User: How does this starting nanobody sit on its target, a cysteine-rich CPCC domain-containing protein from Bacillota?

Target: MKKRRKLYLPDNNCSNLSEETEVVGNAPCPCCEFFTIPNDGDALAYICPVCFWEIDFFIQSEKETSDQNHGLSLSGARNNYIKYGAVMPELKIYCRSPKESEFPRK

Starting binder: QVQLVESGGGSVQAGGSLRLSCAASGSTFSIYVWGWFRQAPGKEREGVAALYTSDGRTYYANSVKGRFTVSLDNAKNTVYLQMNSLKPEDTALYYCAAVVKYPYDGRPRFYNEYWGQGTQVTVSA

This is the structural model for those sequences.
Amino acid sequence: MKKRRKLYLPDNNCSNLSEETEVVGNAPCPCCEFFTIPNDGDALAYICPVCFWEIDFFIQSEKETSDQNHGLSLSGARNNYIKYGAVMPELKIYCRSPKESEFPRK
Amino acid sequence: QVQLVESGGGSVQAGGSLRLSCAASGSTFSIYVWGWFRQAPGKEREGVAALYTSDGRTYYANSVKGRFTVSLDNAKNTVYLQMNSLKPEDTALYYCAAVVKYPYDGRPRFYNEYWGQGTQVTVSA
């Protein structure tokens, strides 16, 4: 029997640190397809700010469940994004709309 | 800046064990995630294990679950990969990675990742 997975929420212990330049994405998120992922998609543990999919280098197919993503598969996360606006409904409040520069190119 | 140096690779027979080390130097206090990756000849790089420093949670590729264990010694700024029950399919160049990421309101304010040079692991039948 599968154990209930803990929902991992954003860390909010950040108020006193110096801010560096905001991350600029140049590759599509596997879940929402907006160009939010830096390093040409090679971004270990990066969380897409639009849909909240965490980049997972340990899964090898769309149907494989991602422990980094609450046990969701990529296919499941894509469906949830369409339905809820985030990979999980609880995470929608942390998501932002895509920037104009993040829309897919033709 | 963070510099990473892997060690502990080598040749072993199938069923054997190795322990890889990855020592970090420089501005290491902001490391958020440690990762182990590997790349076999003619294949794409794949994730092996990750450790999140905030709560110590770990993740593993399905192919290594139950055989590999990632751990961290914060005092030494060193992450380890204990590899047991090694198989010829585990033969690869193993890389350590460290991510400096500071989330704010669920979005990272900055993101930098650092990679070591890799250490070779060869498992003979």
């Amino acid at each position: 029997m599968k154990k209930r997975r803990k929902l991992y929420l954003p860390d909010n212990n950040c108020s006193n640190l110096s801010e560096e330049t905001e991350v600029v994405g140049n590759a599509p998120c596997p879940c929402c397809e907006f160009f939010t992922i830096p390093n040409d998609g090679d971004a270990l543990a990066y969380i897409c700010p639009v849909c909240f999919w965490e980049i997972d280098f340990f899964i090898q197919s769309e149907k494989e469940t991602s422990d980094q993503n609450h046990g969701l598969s990529l296919s499941g996360a894509r469906n949830n994004y369409i339905k809820y606006g985030a990979v999980m409904p609880e995470l929608k409040i942390y998501c932002r709309s895509p920037k104009e520069s993040e829309f897919p190119r033709k | 800046q963070v510099q990473l140096v892997e060690s502990g690779g080598g040749s072993v027979q199938a069923g054997g064990s190795l322990r890889l080390s990855c020592a970090a130097s420089g501005s290491t206090f902001s490391i958020y995630v440690w990762g182990w990756f590997r790349q076999a000849p003619g294949k794409e790089r794949e994730g092996v294990a990750a450790l999140y420093t905030s709560d110590g949670r770990t993740y593993y590729a399905n192919s290594v679950k139950g055989r590999f264990t990632v751990s961290l010694d914060n005092a030494k700024n060193t992450v380890y990969l204990q590899m047991n029950s090694l198989k010829p399919e585990d033969t690869a160049l193993y890389y350590c990675a460290a991510v400096v990421k500071y989330p704010y309101d669920g979005r990272p304010r900055f993101y930098n990742e650092y990679w070591g040079q890799g250490t070779q692991v060869t498992v003979s039948a």

Advisor: Structures and outcomes here are all computed predictions, with nothing measured at the bench. Numbering runs sequentially along each chain, without an antibody scheme.

The binder's Val33, Phe37 and Val99 gather around target Leu44, while its Ala50, Tyr59 and Ala61 meet target Phe58. Framework Arg45 forms a salt bridge with target Asp42. In CDR2, Tyr52 hydrogen-bonds to target Glu54 and Gln68. In CDR3, Tyr111 lies against target Pro38, Ala43 and Tyr46, and both it and Glu113 hydrogen-bond to the target's Leu44 backbone.

User: What does E113Q do in the opening round?

Advisor: It ranks better and becomes the incumbent, the design that later swaps build on. Binder Glu113 hydrogen-bonds to target Asn39 but sits near the negative charge of target Asp42. Glutamine gives up the Asn39 bond and keeps the one to the Leu44 backbone. Removing the repulsion probably outweighs that loss.

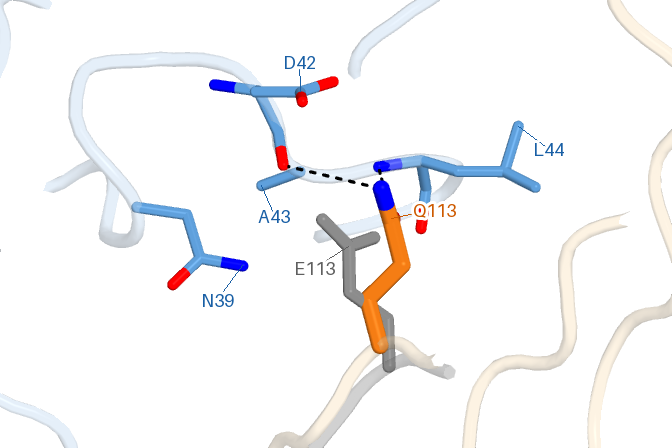
E113Q, with the old side chain in gray, the new one in orange, and target Asn39, Asp42, Ala43 and Leu44 in blue. The close-ups each come from a single predicted structure, whose polar contacts are dashed; the text counts only contacts that most of the models share.

User: And Y52S+V99F?

Advisor: The modelled interaction gets weaker. Binder Tyr52 lies against target Ala45 and bonds to Glu54 and Gln68, whereas serine meets only Phe58. The bulkier Phe99 trades target Leu44 for Ala45. The nanobody docks differently, and either swap could be responsible.

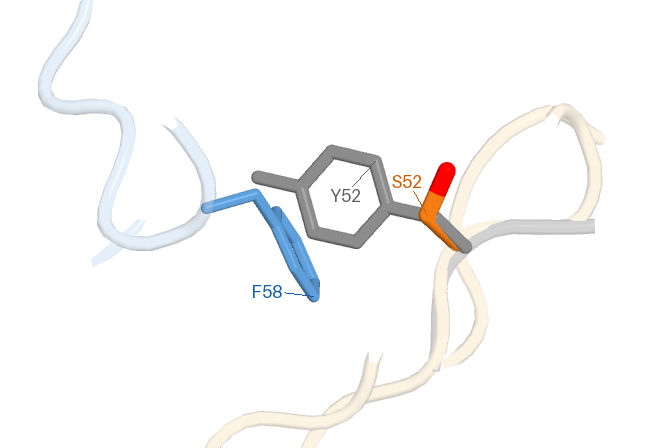
Y52S near target Phe58, with the old binder laid onto the new pose.

User: How about Y52N+R57K+D105S?

Advisor: That ranks worse. Binder Asn52 keeps none of tyrosine's contacts, Lys57 loses arginine's contact with target Tyr8, and Ser105 only grazes target Tyr94, where aspartate rests on Cys14. The binder moves, and the blame can't be divided.

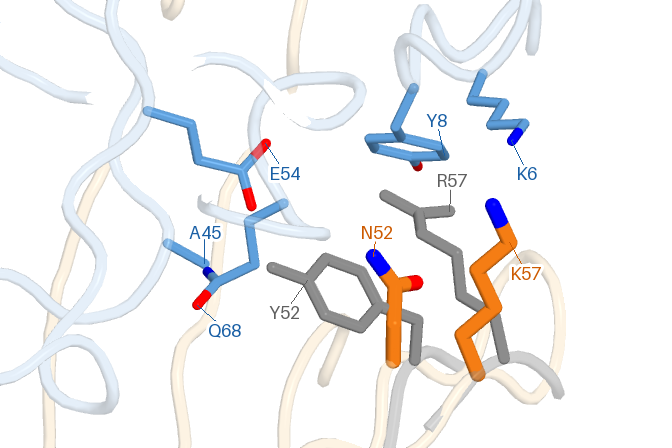
Y52N+R57K with target Lys6, Tyr8, Ala45, Glu54 and Gln68.

User: What comes of R57Y+D105S?

Advisor: A weaker modelled interaction. Binder Tyr57 leaves target Tyr8 for Lys3, Arg4 and Arg5, hydrogen-bonding to the backbone there, while Ser105 merely brushes target Asp11 and Cys14. With so much new contact, the interface offers no clear explanation for the drop.

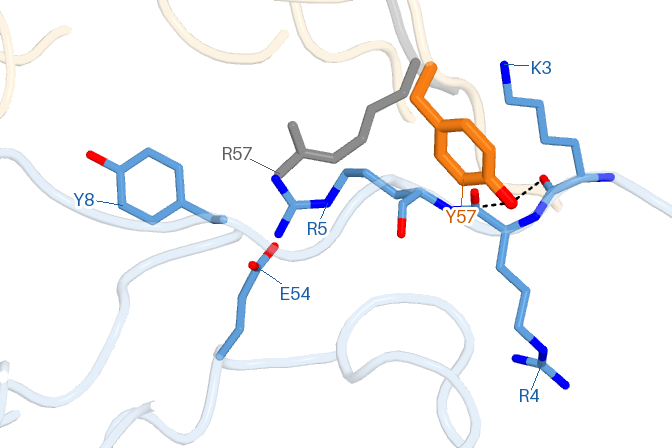
R57Y with target Lys3, Arg4, Arg5, Tyr8 and Glu54.

User: Where does Y104L+Q113R land?

Advisor: It ranks far worse. Binder Arg113 forms a salt bridge with target Asp42 and bonds to its backbone, but abandons the Leu44 backbone. Leu104 loses tyrosine's faint touch on target Asp11 and Cys14, and the binder repositions. Neither swap is isolated, but a new charge pair evidently guarantees nothing.

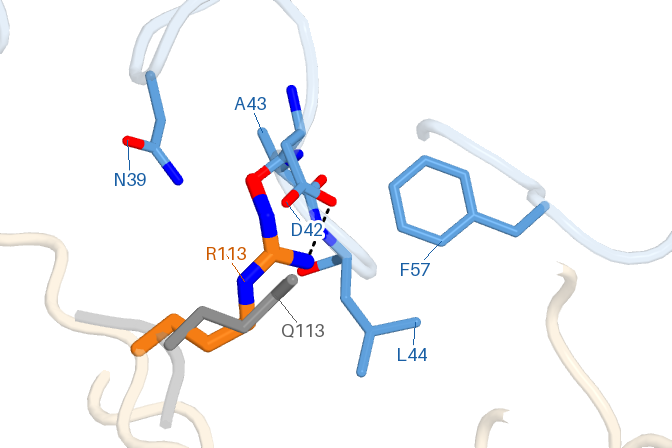
Q113R with target Asn39, Asp42, Ala43, Leu44 and Phe57.

User: What about Y52T alone?

Advisor: The modelled interaction weakens. The binder's threonine meets target Phe58 in a different docking arrangement, without tyrosine's bonds to Glu54 and Gln68. It is probably too short to reach them.

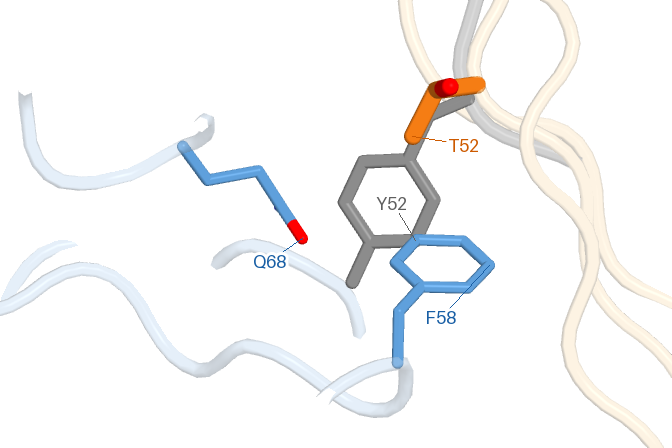
Y52T with target Phe58 and Gln68, the old binder laid onto the new pose.

User: And Y52H?

Advisor: It ranks worse. Histidine offers a polar ring and touches target Gln68, but the binder shifts and tyrosine's hydrogen bonds vanish. The smaller ring apparently can't place a polar atom where the hydroxyl sits.

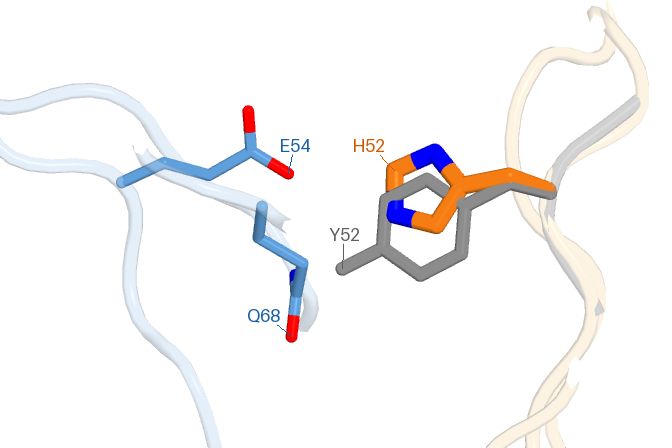
Y52H with target Glu54 and Gln68, the old binder laid onto the new pose.

User: How does Y52F fare?

Advisor: Worse than the incumbent. Phenylalanine rests on target Gln68 without bonding to it or to Glu54. The binder slides, and its Asn112 picks up target Tyr8 and Pro10. Since only the hydroxyl is removed, that group seems to matter in the incumbent's pose.

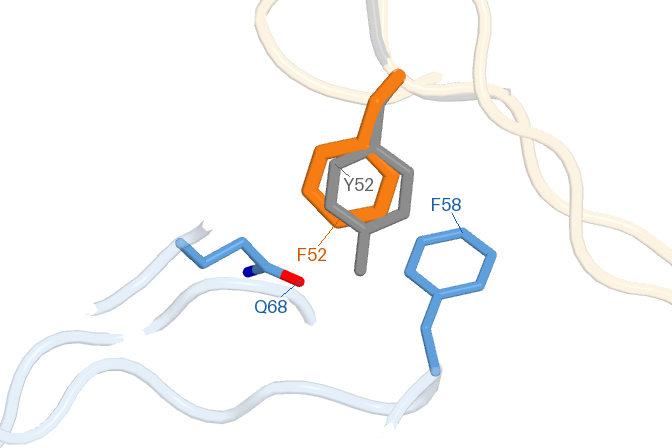
Y52F with target Phe58 and Gln68, the old binder laid onto the new pose.

User: What happens with Y52N+Y104K?

Advisor: The modelled interaction gets weaker. Neither new side chain holds on to the target, and as the binder moves, its Tyr59 loses target Asp67. This fits the other replacements of Tyr52, though Lys104 may contribute.

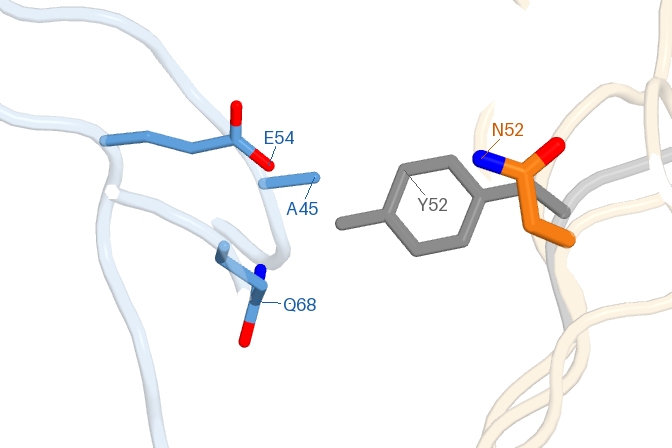
Y52N with target Ala45, Glu54 and Gln68.

User: And Y104R+Q113Y?

Advisor: The pair ranks worse. Binder Arg104 finds no lasting partner, and Tyr113 leans on target Ala43 instead of bonding to the Leu44 backbone. Binder Tyr111 loses its own bond to that backbone, and Pro108 leaves target Tyr46. A new salt bridge from binder Arg109 to target Glu22 apparently can't compensate.

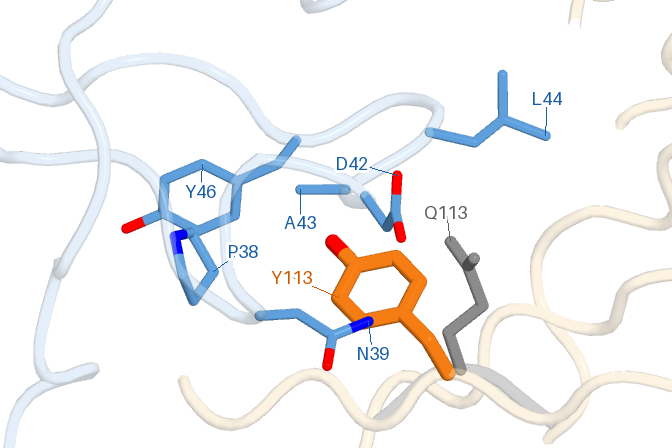
Q113Y with target Pro38, Asn39, Asp42, Ala43, Leu44 and Tyr46.

User: What does W34Y+R107V give?

Advisor: A far stronger modelled interaction, so both swaps join Gln113 in the incumbent. Binder position 34 has no stable target contact before or after, and Val107 drops arginine's contact with target Glu22. The effect may be indirect, because the nanobody resettles: its Tyr32 reaches target Ala45 and its Arg57 forms a salt bridge with target Asp67.

Binder Tyr52 now simply rests against target Gln68, so its earlier hydrogen bonds are dispensable in this pose. Neither swap can take the credit alone.

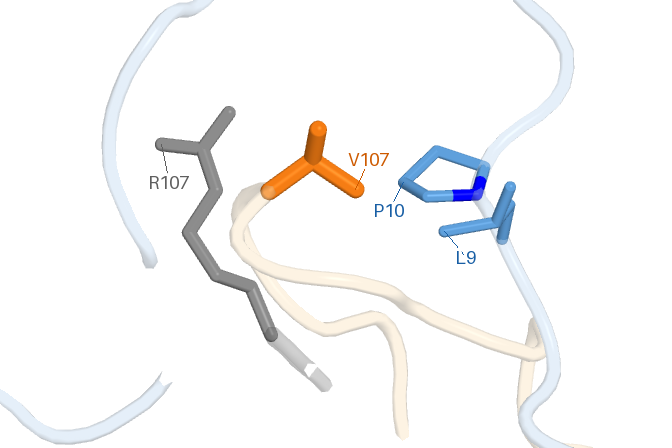
R107V with target Leu9 and Pro10, the old binder laid onto the new pose.

User: How does D105I+P108Y compare with that?

Advisor: It ranks worse. Binder Ile105 loses aspartate's contact with target Tyr94. Tyr108 only skims target Tyr46 and Ile47, where proline has no persistent contact in this incumbent. The binder shifts, with little to show for the added bulk.

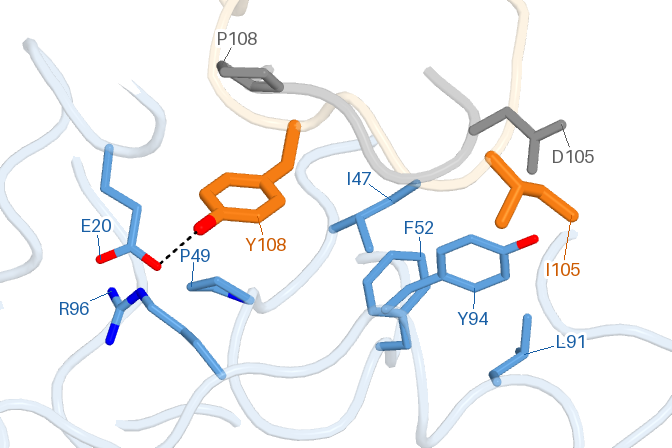
P108Y+D105I with target Glu20, Ile47, Phe52 and Tyr94, the old binder laid onto the new pose.

User: And P108I by itself?

Advisor: The modelled interaction weakens. Isoleucine nestles against target Val23 and Tyr46, and in the altered pose binder Tyr111 gains a bond to the target's Ala43 backbone. Those gains don't explain the result. Proline restricts its own backbone, so it may help hold CDR3 in shape.

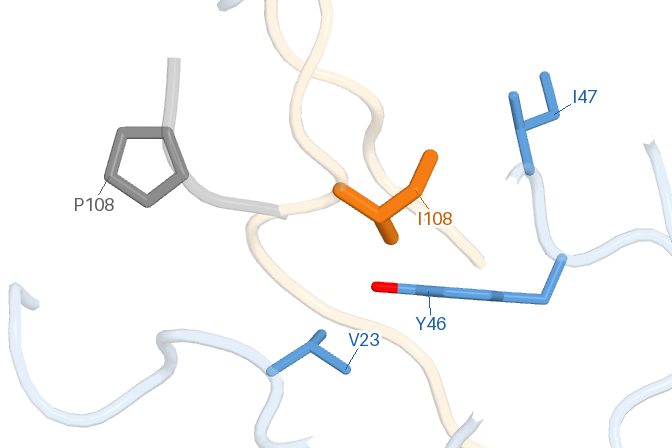
P108I with target Val23, Tyr46 and Ile47, the old binder laid onto the new pose.

User: What about R57K+P103L+F110Y?

Advisor: This ranks better, and all three carry forward. Binder Leu103 sits against target Ile47, a good hydrophobic match, where proline only brushes Leu7 and Tyr8. Tyr110 meets target Thr21, whereas phenylalanine has no regular partner, and the adjusted pose adds a backbone hydrogen bond between binder Tyr111 and Thr21. Lys57 gives up the salt bridge to target Asp67. The CDR3 gains plausibly outweigh that, but no swap is tested separately.

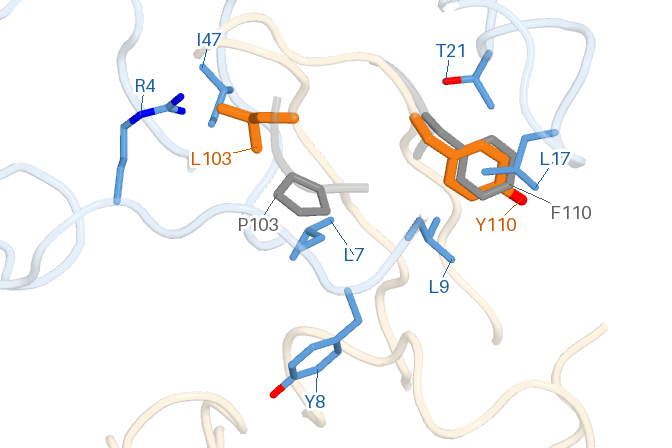
P103L+F110Y with target Leu7, Tyr8, Leu17, Thr21 and Ile47.

User: How does L103R+V107D+Y110W turn out?

Advisor: The modelled interaction gets weaker. Binder Arg103 loses target Ile47, Trp110 loses target Thr21, and Asp107 exchanges a glancing touch on target Tyr94 for one on Leu17. Binder Pro108 also moves from target Ile47 and Phe52 to Tyr46. Charged residues may suit this hydrophobic patch poorly, though tryptophan's bulk could matter too.

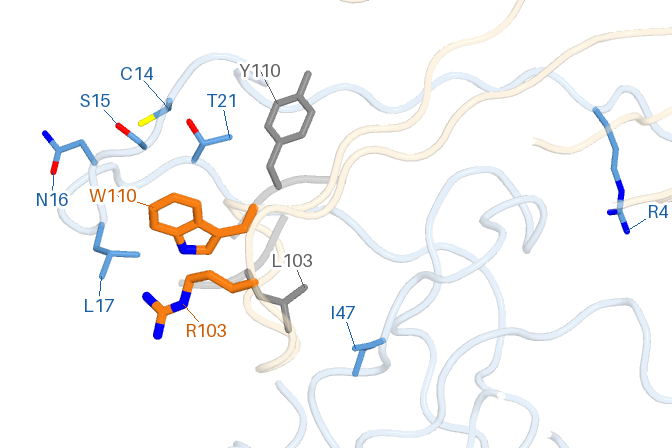
L103R+Y110W with target Leu17, Thr21 and Ile47.

User: And Y52R+L103P+Q113T?

Advisor: It ranks far worse, with the nanobody docked another way. Binder Arg52 meets target Phe58 in place of Gln68, and Pro103 loses target Ile47. Thr113 hardly reaches target Leu44, where the longer glutamine bonds to the backbone of both Asp42 and Leu44. Any of these losses could contribute.

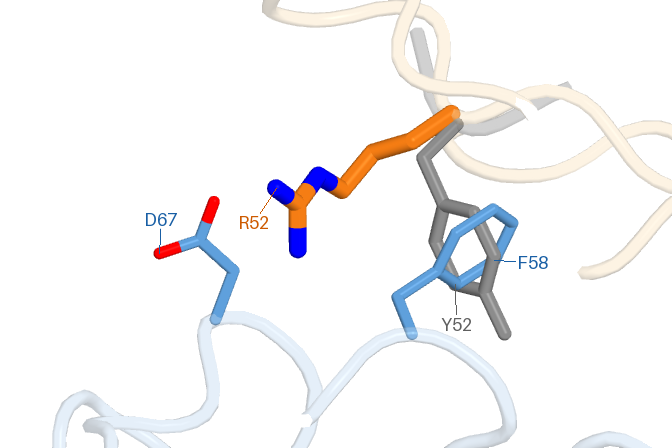
Y52R with target Phe58 and Asp67, the old binder laid onto the new pose.

User: What is the result of A50Y+Y111S?

Advisor: It ranks far worse, and no reliable binding arrangement emerges, so the new contacts can't be read. In the incumbent, binder Ala50 touches target Phe58, and Tyr111 links target Thr21, Ala43, Leu44 and Tyr46. Tyrosine might crowd the first site, while serine might leave a gap at the second.

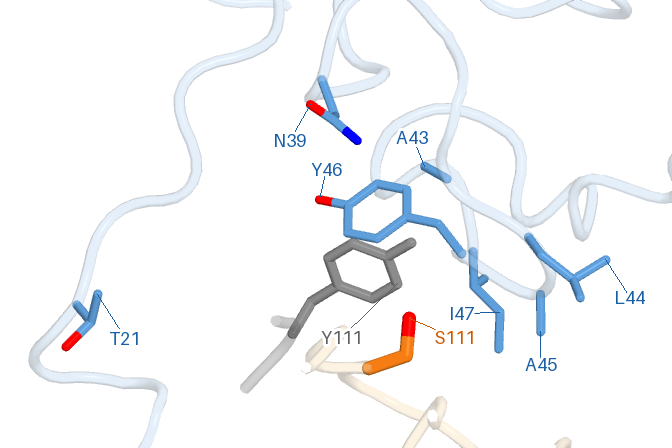
Y111S with target Thr21, Ala43, Leu44 and Tyr46.

User: What does Y111R do?

Advisor: It weakens the modelled interaction. The binder's arginine keeps none of tyrosine's contacts and just grazes target Pro10. Binder Val107 gains target Phe52 and Tyr94, but Leu103 leaves target Ile47 and Lys101 loses its bond to the target's Ala45 backbone. This lone swap suggests that Tyr111 helps position the wider loop.

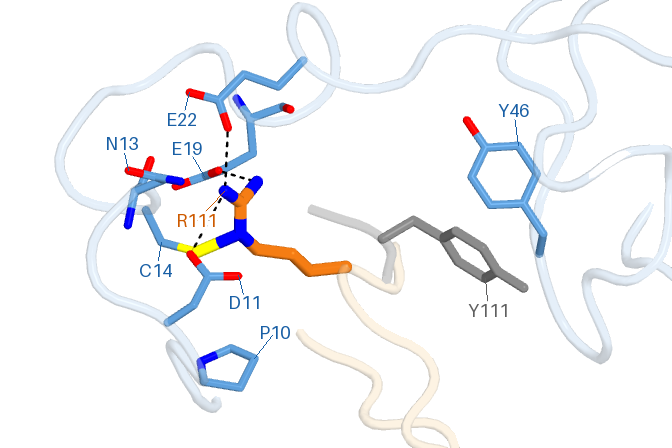
Y111R with target Pro10, Glu19, Glu22 and Tyr46.

User: And Y52F+P108V+Y111H?

Advisor: The modelled interaction gets far weaker. Binder His111 preserves the contacts with target Ala43, Tyr46 and the Leu44 backbone, but misses Thr21. Val108 leaves target Ile47 and Phe52 for light contact with Val23 and Tyr46, and the binder's Phe52 moves from target Gln68 to Ala45. Binder Lys101 also loses its salt bridge to target Glu54, and Leu103 loses Ile47. Conservative-looking swaps can together unsettle much of an interface.

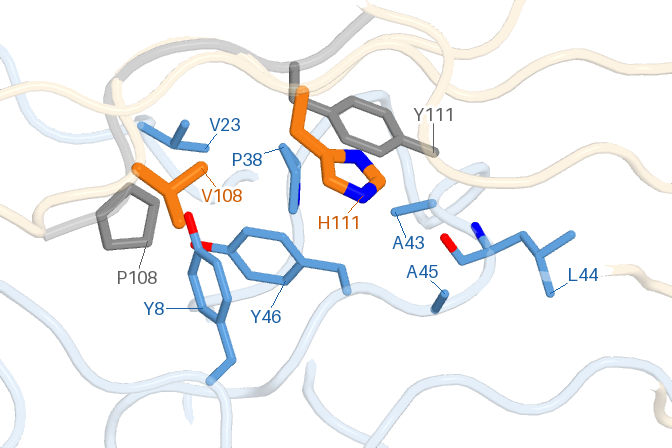
Y111H+P108V with target Val23, Ala43, Leu44 and Tyr46, the old binder laid onto the new pose.

User: Which design comes out best overall?

Advisor: The one carrying W34Y+R57K+P103L+R107V+F110Y+E113Q. It ranks far better than the start, and its interface is predicted with confidence.

Final binder: QVQLVESGGGSVQAGGSLRLSCAASGSTFSIYVYGWFRQAPGKEREGVAALYTSDGKTYYANSVKGRFTVSLDNAKNTVYLQMNSLKPEDTALYYCAAVVKYLYDGVPRYYNQYWGQGTQVTVSA

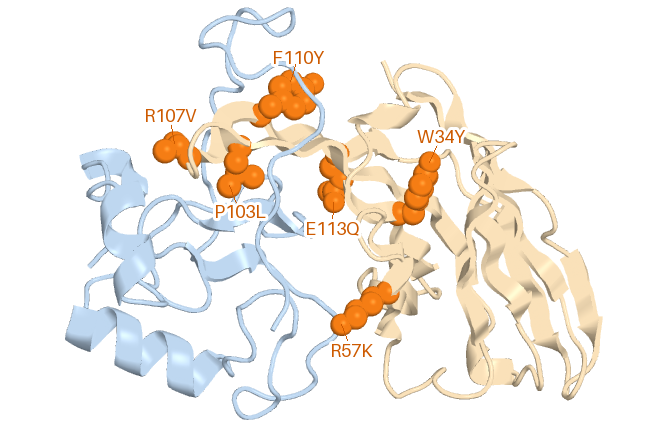
The whole final complex, with the target in pale blue, the binder in pale orange and the side chains that differ from the start as orange spheres.

User: So what does this target want from a binder?

Advisor: The predictions favor a grip centred on the target's Asp42 to Ile47, where a loop runs into a strand. Hydrophobic binder residues Val33, Phe37 and Val99 surround target Leu44, while Tyr111 bonds to its backbone and covers Ala43 and Tyr46. Near target Asp42, they favor a neutral hydrogen-bonding glutamine at binder 113, with Arg45 supplying the opposite charge.

The target's Ile47 and Phe52 suit nonpolar partners, here binder Leu103 and Pro108. Around the edges, binder Lys101 and Arg109 pair with target Glu54 and Glu20, and Tyr110 meets target Thr21. On the CDR2 side, binder Ala50 and Tyr59 cover target Phe58, and tyrosine is the preferred residue at binder 52, beside target Gln68. Binder Tyr34 and Val107 are worth keeping together, though their benefit appears indirect.

The predictions argue against an acid at binder 113, against replacing Tyr52, Pro108 or Tyr111, and against adding contacts or salt bridges at the expense of the hydrogen bonds to the target's Leu44 backbone.